Interviewer: What is the target, and where on it does the binder sit? The two starting sequences are these, numbered straight along each chain.
Target: MVKIITGKVNAGKTTTLLKTYRLDRKGDGFAAIKKMNGNEVYGYNMFHLSNDNIIPWMVHQKYFLRDFTKTGKFGPFYLNLDLLAMLESIIDELIAQRISPIYLDEVGVLEINGGGYHNILKKLLSSGLDLVITVRDDLVKPVASHFDIKDYELVQVQGEE
Starting nanobody: QVQLVETGGGLVQAGGSLRLSCVASGGTISTYNMGWFRQAPGKERDFVAGIYSIGGYTYYQDSVKGRFTISRDNAKNTVYLQMNSLKPEDTAVYYCKAVRLSRASGGEKYEVWGRGTLVTVSS

Computed backbone of the complex, before any changes:
């Protein structure tokens, strides 16, 4: 089963994903938590749901000071590519243990273009595990088409994150 | 069941070092994801450092990266936090946590916290 939590930017998709995880009390996954510098976005941290670990994911180019050993780029952000390698290893272990559901926050353009969660999501879709993902409302059809997701439950959210 | 006890806290001057130990009993921690968290007065408990059972991956809160090192010794059933170049803002109660997911329950979390050890960094 694939559940897609959808809504506009800042509509509360991440909050809804976290609430769903906490109510279900099963599974594992990763949330993207915005980090602010005053009124500006500094970057995003990856929050590991089962253990509360917080890992630097993205840093806005204006604040980046060689923060990551292996570095990618997406829009105005530098990306922590060592994190992606670690996430793939963690997901392989979760699949082997049959841990379900798996939660992935912020699936979108980066994944459609083969980056970010792309490889992880392909593995999970072939695993038979239940998935909960967040996707911006205008990207649901493109994401579902790209990953050949034929059946999914859609949860529409409104408001702010 | 697994129980965790932190030791090594105390009073230290800024720029100093401390090593925290988290000793587990009642079970082995080799398959647990381990972490250190801290709670300053009036603040919520905050992530400091983590070490994964798979791959031995380590991750750190930005404010401690380069100063703190997490490690584990499975033979001693112990996780360490080496804290160097300590600052007054590092003052907090430090907690060790162990987490694994139950395969039998489809991934229900099994989580254990230690009682904490106080670290005070004076200026």
């Amino acid at each position: 089963m694939v559940k897609i939590i959808t809504g506009k930017v800042n509509a509360g998709k991440t909050t809804t994903l976290l609430k769903t995880y906490r109510l279900d009390r099963k599974g594992d996954g990763f949330a993207a938590i915005k980090k602010m510098n005053g009124n500006e976005v500094y970057g995003y941290n990856m929050f590991h749901l089962s253990n509360d670990n917080i890992i630097p994911w993205m840093v806005h180019q204006k604040y980046f000071l060689r923060d990551f050993t292996k570095t990618g780029k997406f829009g105005p952000f530098y990306l922590n590519l060592d994190l992606l390698a670690m996430l793939e290893s963690i997901i392989d272990e979760l699949i082997a243990q049959r841990i379900s559901p798996i939660y992935l926050d912020e699936v979108g353009v980066l994944e459609i273009n083969g980056g970010g969660y792309h490889n992880i999501l392909k593995k999970l879709l072939s695993s038979g595990l239940d998935l909960v993902i967040t996707v911006r409302d205008d990207l649901v059809k493109p994401v579902a088409s790209h990953f050949d997701i034929k059946d999914y439950e859609l949860v529409q959210v409104q408001g702010e994150e | 069941q697994v129980q965790l006890v932190e030791t090594g806290g105390g009073l230290v001057q800024a720029g100093g070092s401390l090593r925290l130990s988290c000793v587990a009993s009642g079970g082995t921690i080799s398959t647990y994801n381990m972490g250190w968290f801290r709670q300053a007065p009036g603040k919520e408990r905050d992530f400091v450092a983590g070490i994964y059972s798979i791959g031995g991956y380590t991750y750190y809160q930005d404010s401690v990266k380069g100063r703190f090192t997490i490690s584990r010794d499975n033979a001693k059933n112990t996780v360490y936090l080496q804290m160097n170049s300590l600052k007054p803002e590092d003052t907090a109660v430090y907690y060790c946590k162990a987490v694994r997911l139950s395969r039998a329950s489809g991934g229900e979390k099994y989580e254990v916290w230690g009682r904490g050890t106080l670290v005070t960094v004076s200026s």

Designer: The target is a nucleotide kinase from Erysipelotrichia, and the sequence may be only one domain of it. The site combines a helical face (M86, S89, I90, E93, Q97), strand residues (K35, H48, D52, N53, I55) and loop residues (K26, G27, S50, N51). It is partly greasy, partly polar, with acidic spots at D52 and E93. The structures and the binding outcomes we discuss are all computed: they give a structure prediction model's view of the interface and were not measured in a lab.

Interviewer: How does the starting nanobody meet that site?

Designer: In CDR2, the binder's Y52 hydrogen-bonds to target H48 and N53 and rests against M86 and I90, while Y57 and Y59 also cover M86. In CDR3, K97 forms a salt bridge with D52, and L101 sits against D28, S50 and I99. Framework residue D62 pairs with K35.

Interviewer: The first variant is S53R+I54V+G55K, all in CDR2. What is the expected binding outcome relative to the starting design?

Designer: Likely improved, by a plain predicted margin, so this variant becomes the parent. S53 had no steady target contact, whereas R53 forms a salt bridge with E93. I54 leaned on E93; V54 reaches S89 and I90 as well. K55 only grazes S89, where G55 had nothing steady. The new charge pairing probably helps, but the three replacements came together and their shares can't be separated.

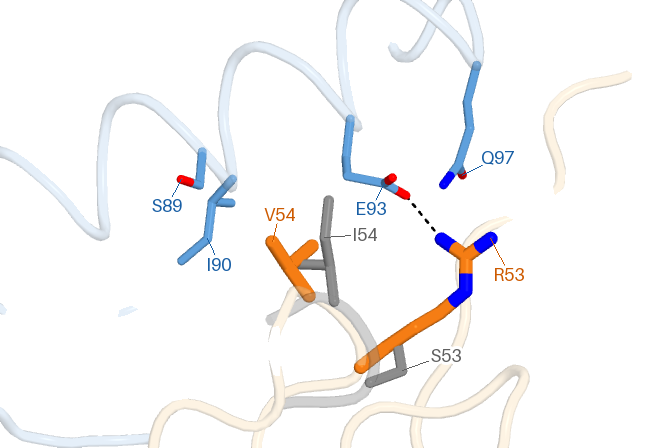
S53R and I54V beside target residues S89, I90, E93 and Q97, with the old side chains in gray, the new ones in orange and the target's residues in blue. The close-ups each come from a single predicted structure, whose polar contacts are dashed; only those that persist from model to model count as bonds in the text.

Interviewer: Next is Y52T+K109T, one replacement in CDR2 and one in CDR3. Does predicted binding survive it intact?

Designer: No, it weakens greatly in the prediction, and the parent stays. Y52 gives up its hydrogen bonds to H48 and N53 and its contact with M86 and I90; K109 gives up its packing against S50. The model finds no placement it trusts for the variant, so there are no new contacts to read. Threonine is much smaller than either residue, a possible reason, but this pair doesn't show which loss matters more.

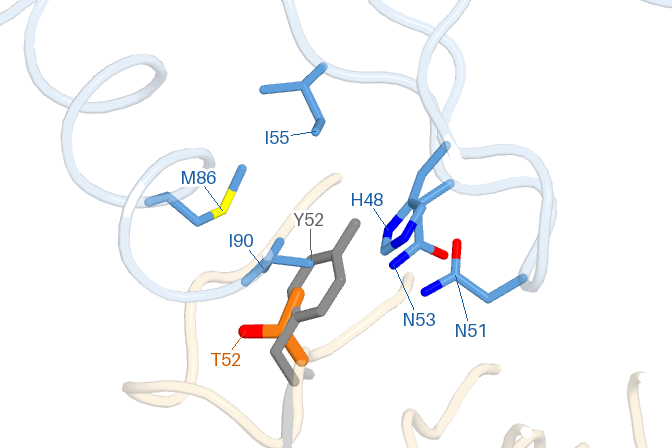
Y52T beside target residues H48, N51, N53, I55, M86 and I90.

Interviewer: Now Y52V alone. Tighter, looser or the same?

Designer: About the same, by prediction, and the parent is kept. Y52 has its hydrogen bonds to H48 and N53 and its packing on H48, M86 and I90. V52 merely brushes N51 and N53. On contacts alone a loss would seem natural, so they don't explain this result. It does suggest that the tyrosine isn't indispensable.

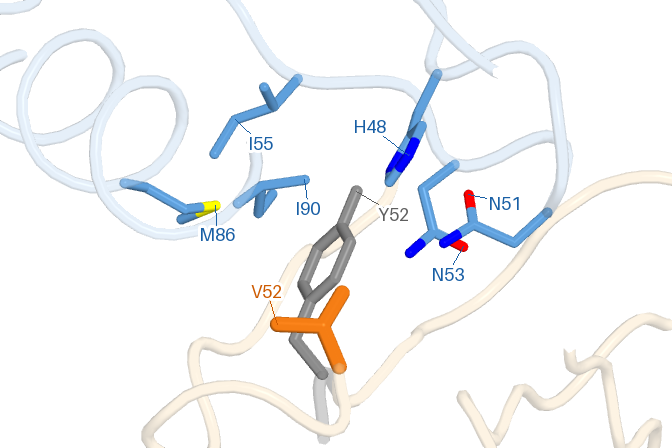
Y52V beside target residues H48, N51, N53, I55, M86 and I90.

Interviewer: Y52V returns in Y52V+Y57F+S105E. What is the expected outcome relative to the parent?

Designer: Likely comparable, so the parent doesn't change. V52 again has only light contact with N51 and N53. Y57 packs on M86 and S89 and hydrogen-bonds to S89; F57 keeps the packing without the hydrogen bond. In CDR3, both S105 and E105 just graze target K26. E105 could in principle attract that lysine, but no salt bridge appears.

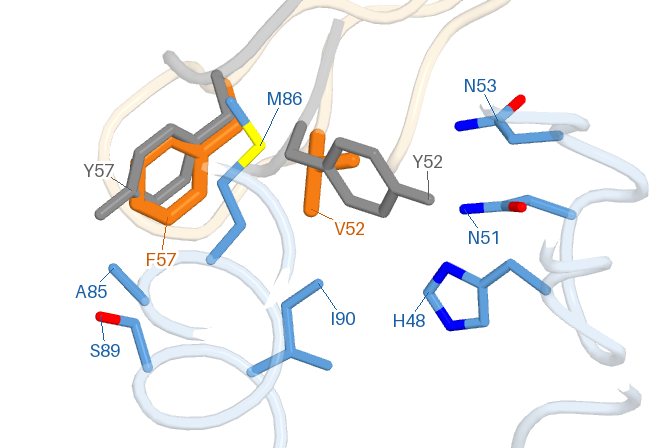
Y52V and Y57F beside target residues H48, N51, N53, A85, M86, S89 and I90.

Interviewer: Consider Y52L+R53H+G106L. Does predicted binding come through intact?

Designer: No, the model expects it to weaken plainly, and the variant is dropped. L52 keeps contact with I90 but loses the hydrogen bonds to H48 and N53. R53 has its salt bridge with E93, while H53 makes only light contact with E93 and Q97. In CDR3, the backbone hydrogen bond at position 106 shifts from S100 to G27. The lost salt bridge is a reasonable suspect, though the bundle doesn't isolate it.

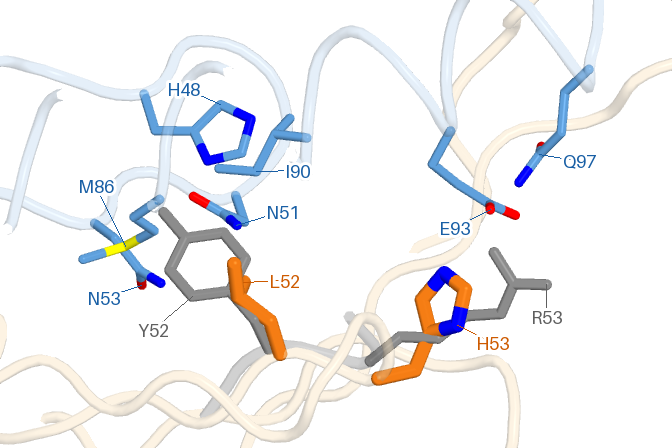
Y52L and R53H beside target residues H48, N51, N53, M86, I90, E93 and Q97.

Interviewer: Y57F on its own: tighter, looser or the same?

Designer: The same, or close to it, in the prediction; the parent remains. F57 still packs on M86 and S89, and only the hydrogen bond to S89 goes. With nothing else altered, this suggests that the ring's contact matters more here than the tyrosine's hydroxyl.

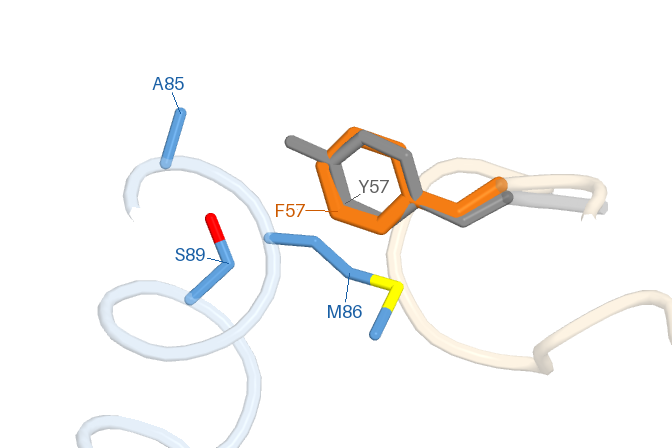
Y57F beside target residues A85, M86 and S89.

Interviewer: Two CDR3 replacements, R103M+E111R. What binding outcome is expected relative to the parent?

Designer: Likely comparable, and the parent carries on. R103 and M103 both pack on Q97, so the arginine's charge seems unnecessary there. E111 sits near D52, a like-charge clash on paper. R111 removes it but makes no steady target contact, which may be why no gain is predicted.

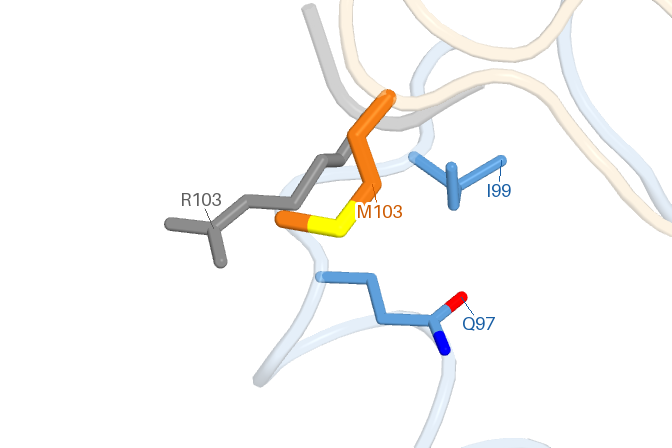
R103M beside target residues Q97 and I99.

Interviewer: Back in CDR2, Y52R+V54R+K55G. Does predicted binding survive?

Designer: No, it is expected to weaken severely, and the parent stands. Y52 touches H48, N53, M86 and I90, V54 touches S89, I90 and E93, and K55 grazes S89. The model has no trustworthy arrangement for the replacements. Two bulky charges may suit the greasy M86 and I90 surface poorly at these positions, but the three changes can't be told apart.

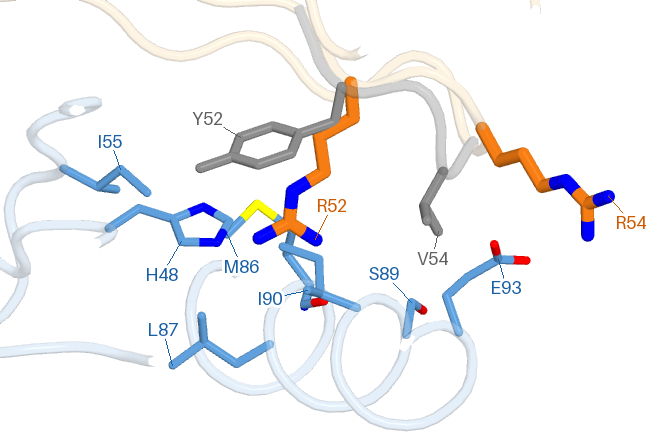
Y52R and V54R, laid onto the earlier design's pose, beside target residues H48, I55, M86, L87, S89, I90 and E93.

Interviewer: G50A+V99I makes small changes in CDR2 and CDR3. Tighter, looser or the same?

Designer: Tighter, by a plain predicted margin, and this variant is the new parent. G50 had no steady contact; A50 lightly touches N53. V99 and I99 both pack on N51. The binder's N33, in CDR1, is unchanged in sequence yet now packs on N51 and hydrogen-bonds to it. The slightly larger side chains may fill the interface better, but neither can be credited alone.

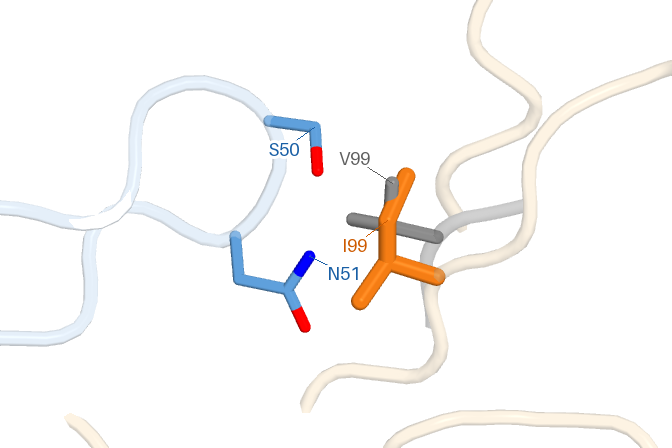
V99I beside target residues S50 and N51.

Interviewer: On that parent, Y57R. What is the expected outcome?

Designer: Likely improved, again plainly, so R57 is carried forward. Y57 packs on M86 in this parent, and R57 does too, while neighboring V54 gains contact with M86. Arginine's long chain can plausibly cover a methionine as the aromatic ring did. No salt bridge is seen for R57, so the contacts explain the gain only in part.

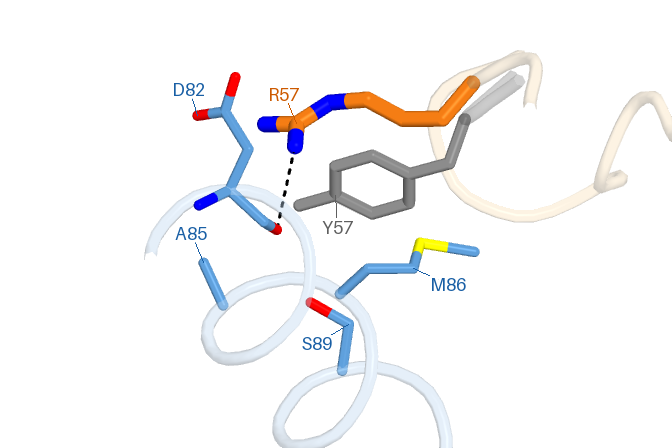
Y57R beside target residues D82, A85, M86 and S89.

Interviewer: R103Q+K109S, both in CDR3. Does predicted binding hold up intact?

Designer: No, it weakens drastically in the model, and the parent is retained. R103 has only slight contact with Q97 and I99. K109 does more: it hydrogen-bonds to the backbone of S50, packs on S50 and forms a salt bridge with D52. No reliable pose emerges for Q103 or S109. Serine has no charge to offer D52, so K109S is the likelier culprit, though not a proven one.

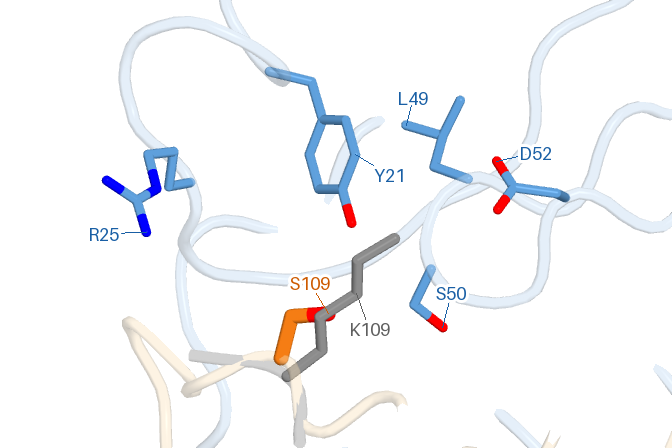
K109S, laid onto the earlier design's pose, beside target residues Y21, R25, L49, S50 and D52.

Interviewer: Now R57Y+R103S+G107D. Tighter, looser or the same?

Designer: Much looser, according to the prediction, and the parent is unchanged. R57Y restores a residue that an earlier parent carried, so it alone seems unlikely to account for so large a drop. R103 touches Q97 and I99 lightly, and G107 makes a backbone hydrogen bond with G27. The variant's pose is too uncertain to interpret. D107 adds size and charge where glycine has neither, a possible cause that this bundle leaves untested.

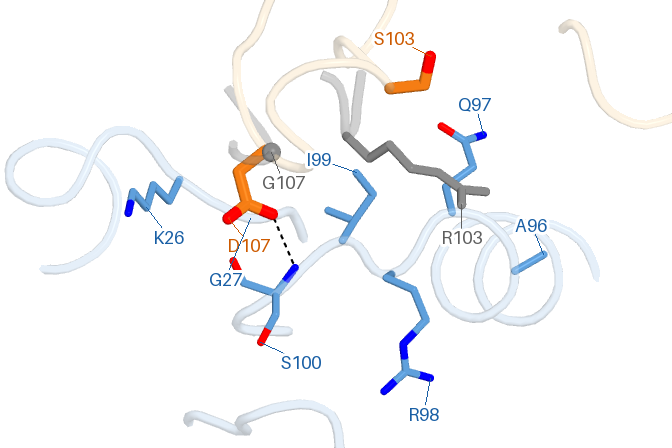
R103S and G107D beside target residues K26, G27, A96, Q97, R98, I99 and S100.

Interviewer: K55G by itself. What outcome is expected relative to the parent?

Designer: Likely impaired, plainly though not drastically, so K55 stays. In this parent K55 hydrogen-bonds to S89. G55 has no side chain to do so and makes no steady contact, and V54 also loses its contact with M86. As a single replacement, this is cleaner evidence that the lysine contributes.

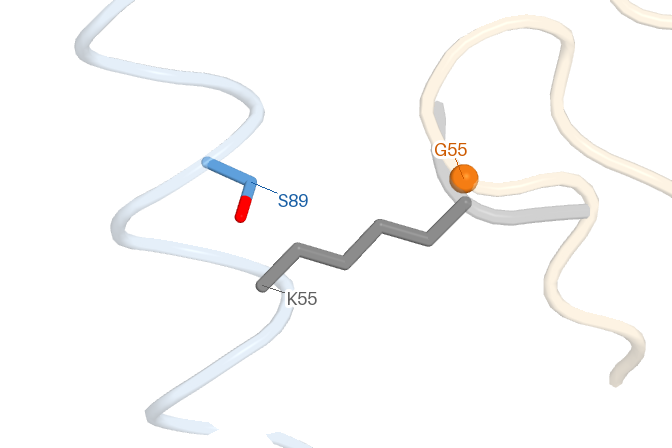
K55G beside target residue S89.

Interviewer: Y59N+K109N+E111D spans CDR2 and CDR3. Does predicted binding survive intact?

Designer: No, a large weakening is predicted, and the variant isn't kept. Y59 packs on I55, L83 and M86; K109 holds S50 and D52; E111 lies near D52 with the same charge. None of the new residues has a dependable placement. Asparagine is a smaller, polar substitute for tyrosine against a greasy patch and brings no charge to D52, so either change could hurt.

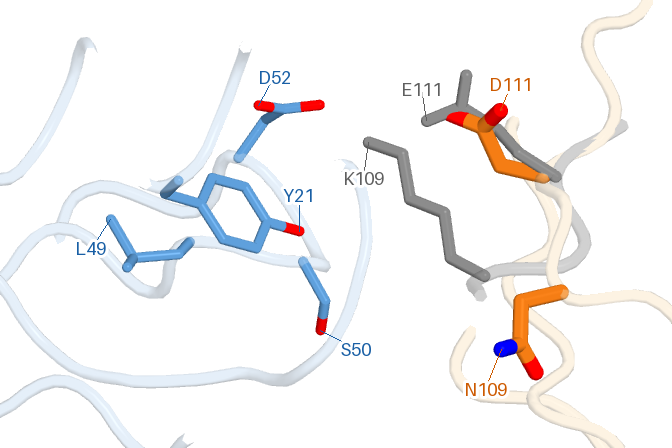
K109N and E111D, laid onto the earlier design's pose, beside target residues Y21, L49, S50 and D52.

Interviewer: And R103Y+K109F, two aromatics in CDR3: tighter, looser or the same?

Designer: Far looser, as modelled, and the parent stays. R103's contacts with Q97 and I99 are slight, while K109 again has its hydrogen bond to the S50 backbone and its salt bridge with D52. No convincing pose is found for Y103 or F109. Phenylalanine is large but uncharged, so bulk alone probably can't replace the lysine, with the caveat that position 103 changed too.

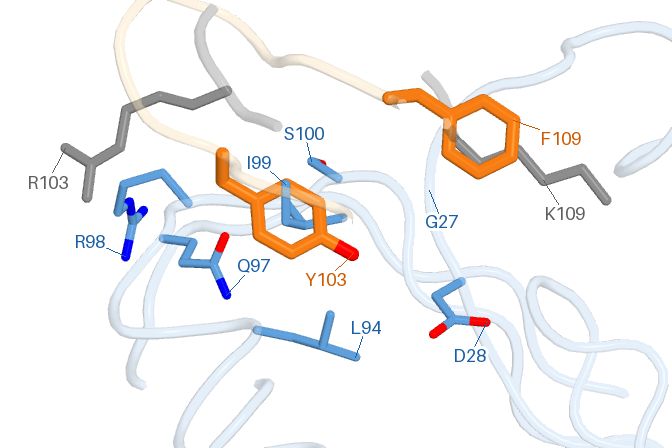
R103Y and K109F, laid onto the earlier design's pose, beside target residues G27, D28, L94, Q97, R98, I99 and S100.

Interviewer: Which design stands as the overall best?

Designer: The parent reached with Y57R. It carries G50A+S53R+I54V+G55K+Y57R+V99I relative to the start, and it is predicted to bind far better than the starting nanobody, with a confidently modelled interface.
Best design: QVQLVETGGGLVQAGGSLRLSCVASGGTISTYNMGWFRQAPGKERDFVAAIYRVKGRTYYQDSVKGRFTISRDNAKNTVYLQMNSLKPEDTAVYYCKAIRLSRASGGEKYEVWGRGTLVTVSS

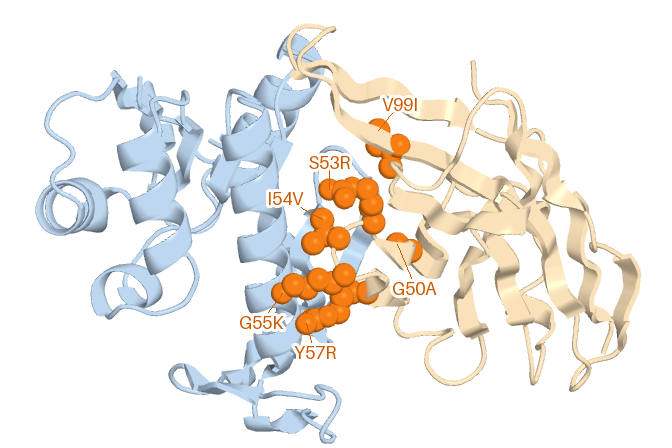
The whole final complex, with the target in pale blue, the binder in pale orange and the side chains that differ from the start as orange spheres.

Interviewer: What does this target want from a binder?

Designer: The predictions favor a positive charge at binder position 53 to pair with E93, and a lysine at 55 to reach S89; the lysine has the clearer support, from a single replacement. Position 57 wants a side chain that can cover M86: tyrosine and phenylalanine serve about equally, and arginine does better. A small greasy residue at 54 fits beside M86 and E93.

In CDR3, the predictions favor keeping K109 for S50 and D52. Threonine, serine, asparagine and phenylalanine there all accompany large predicted losses, though always alongside other changes. Isoleucine at 99, together with alanine at 50, suits the N51 region. Y59 and G107 look worth preserving, on less certain evidence.

Position 52 is more forgiving than its contacts imply, since valine is tolerated, but threonine, leucine and arginine appear only in weakened combinations. Position 103 accepts methionine alongside E111R. What to avoid, as far as the predictions go, is giving up K55 or trading K109 for an uncharged residue.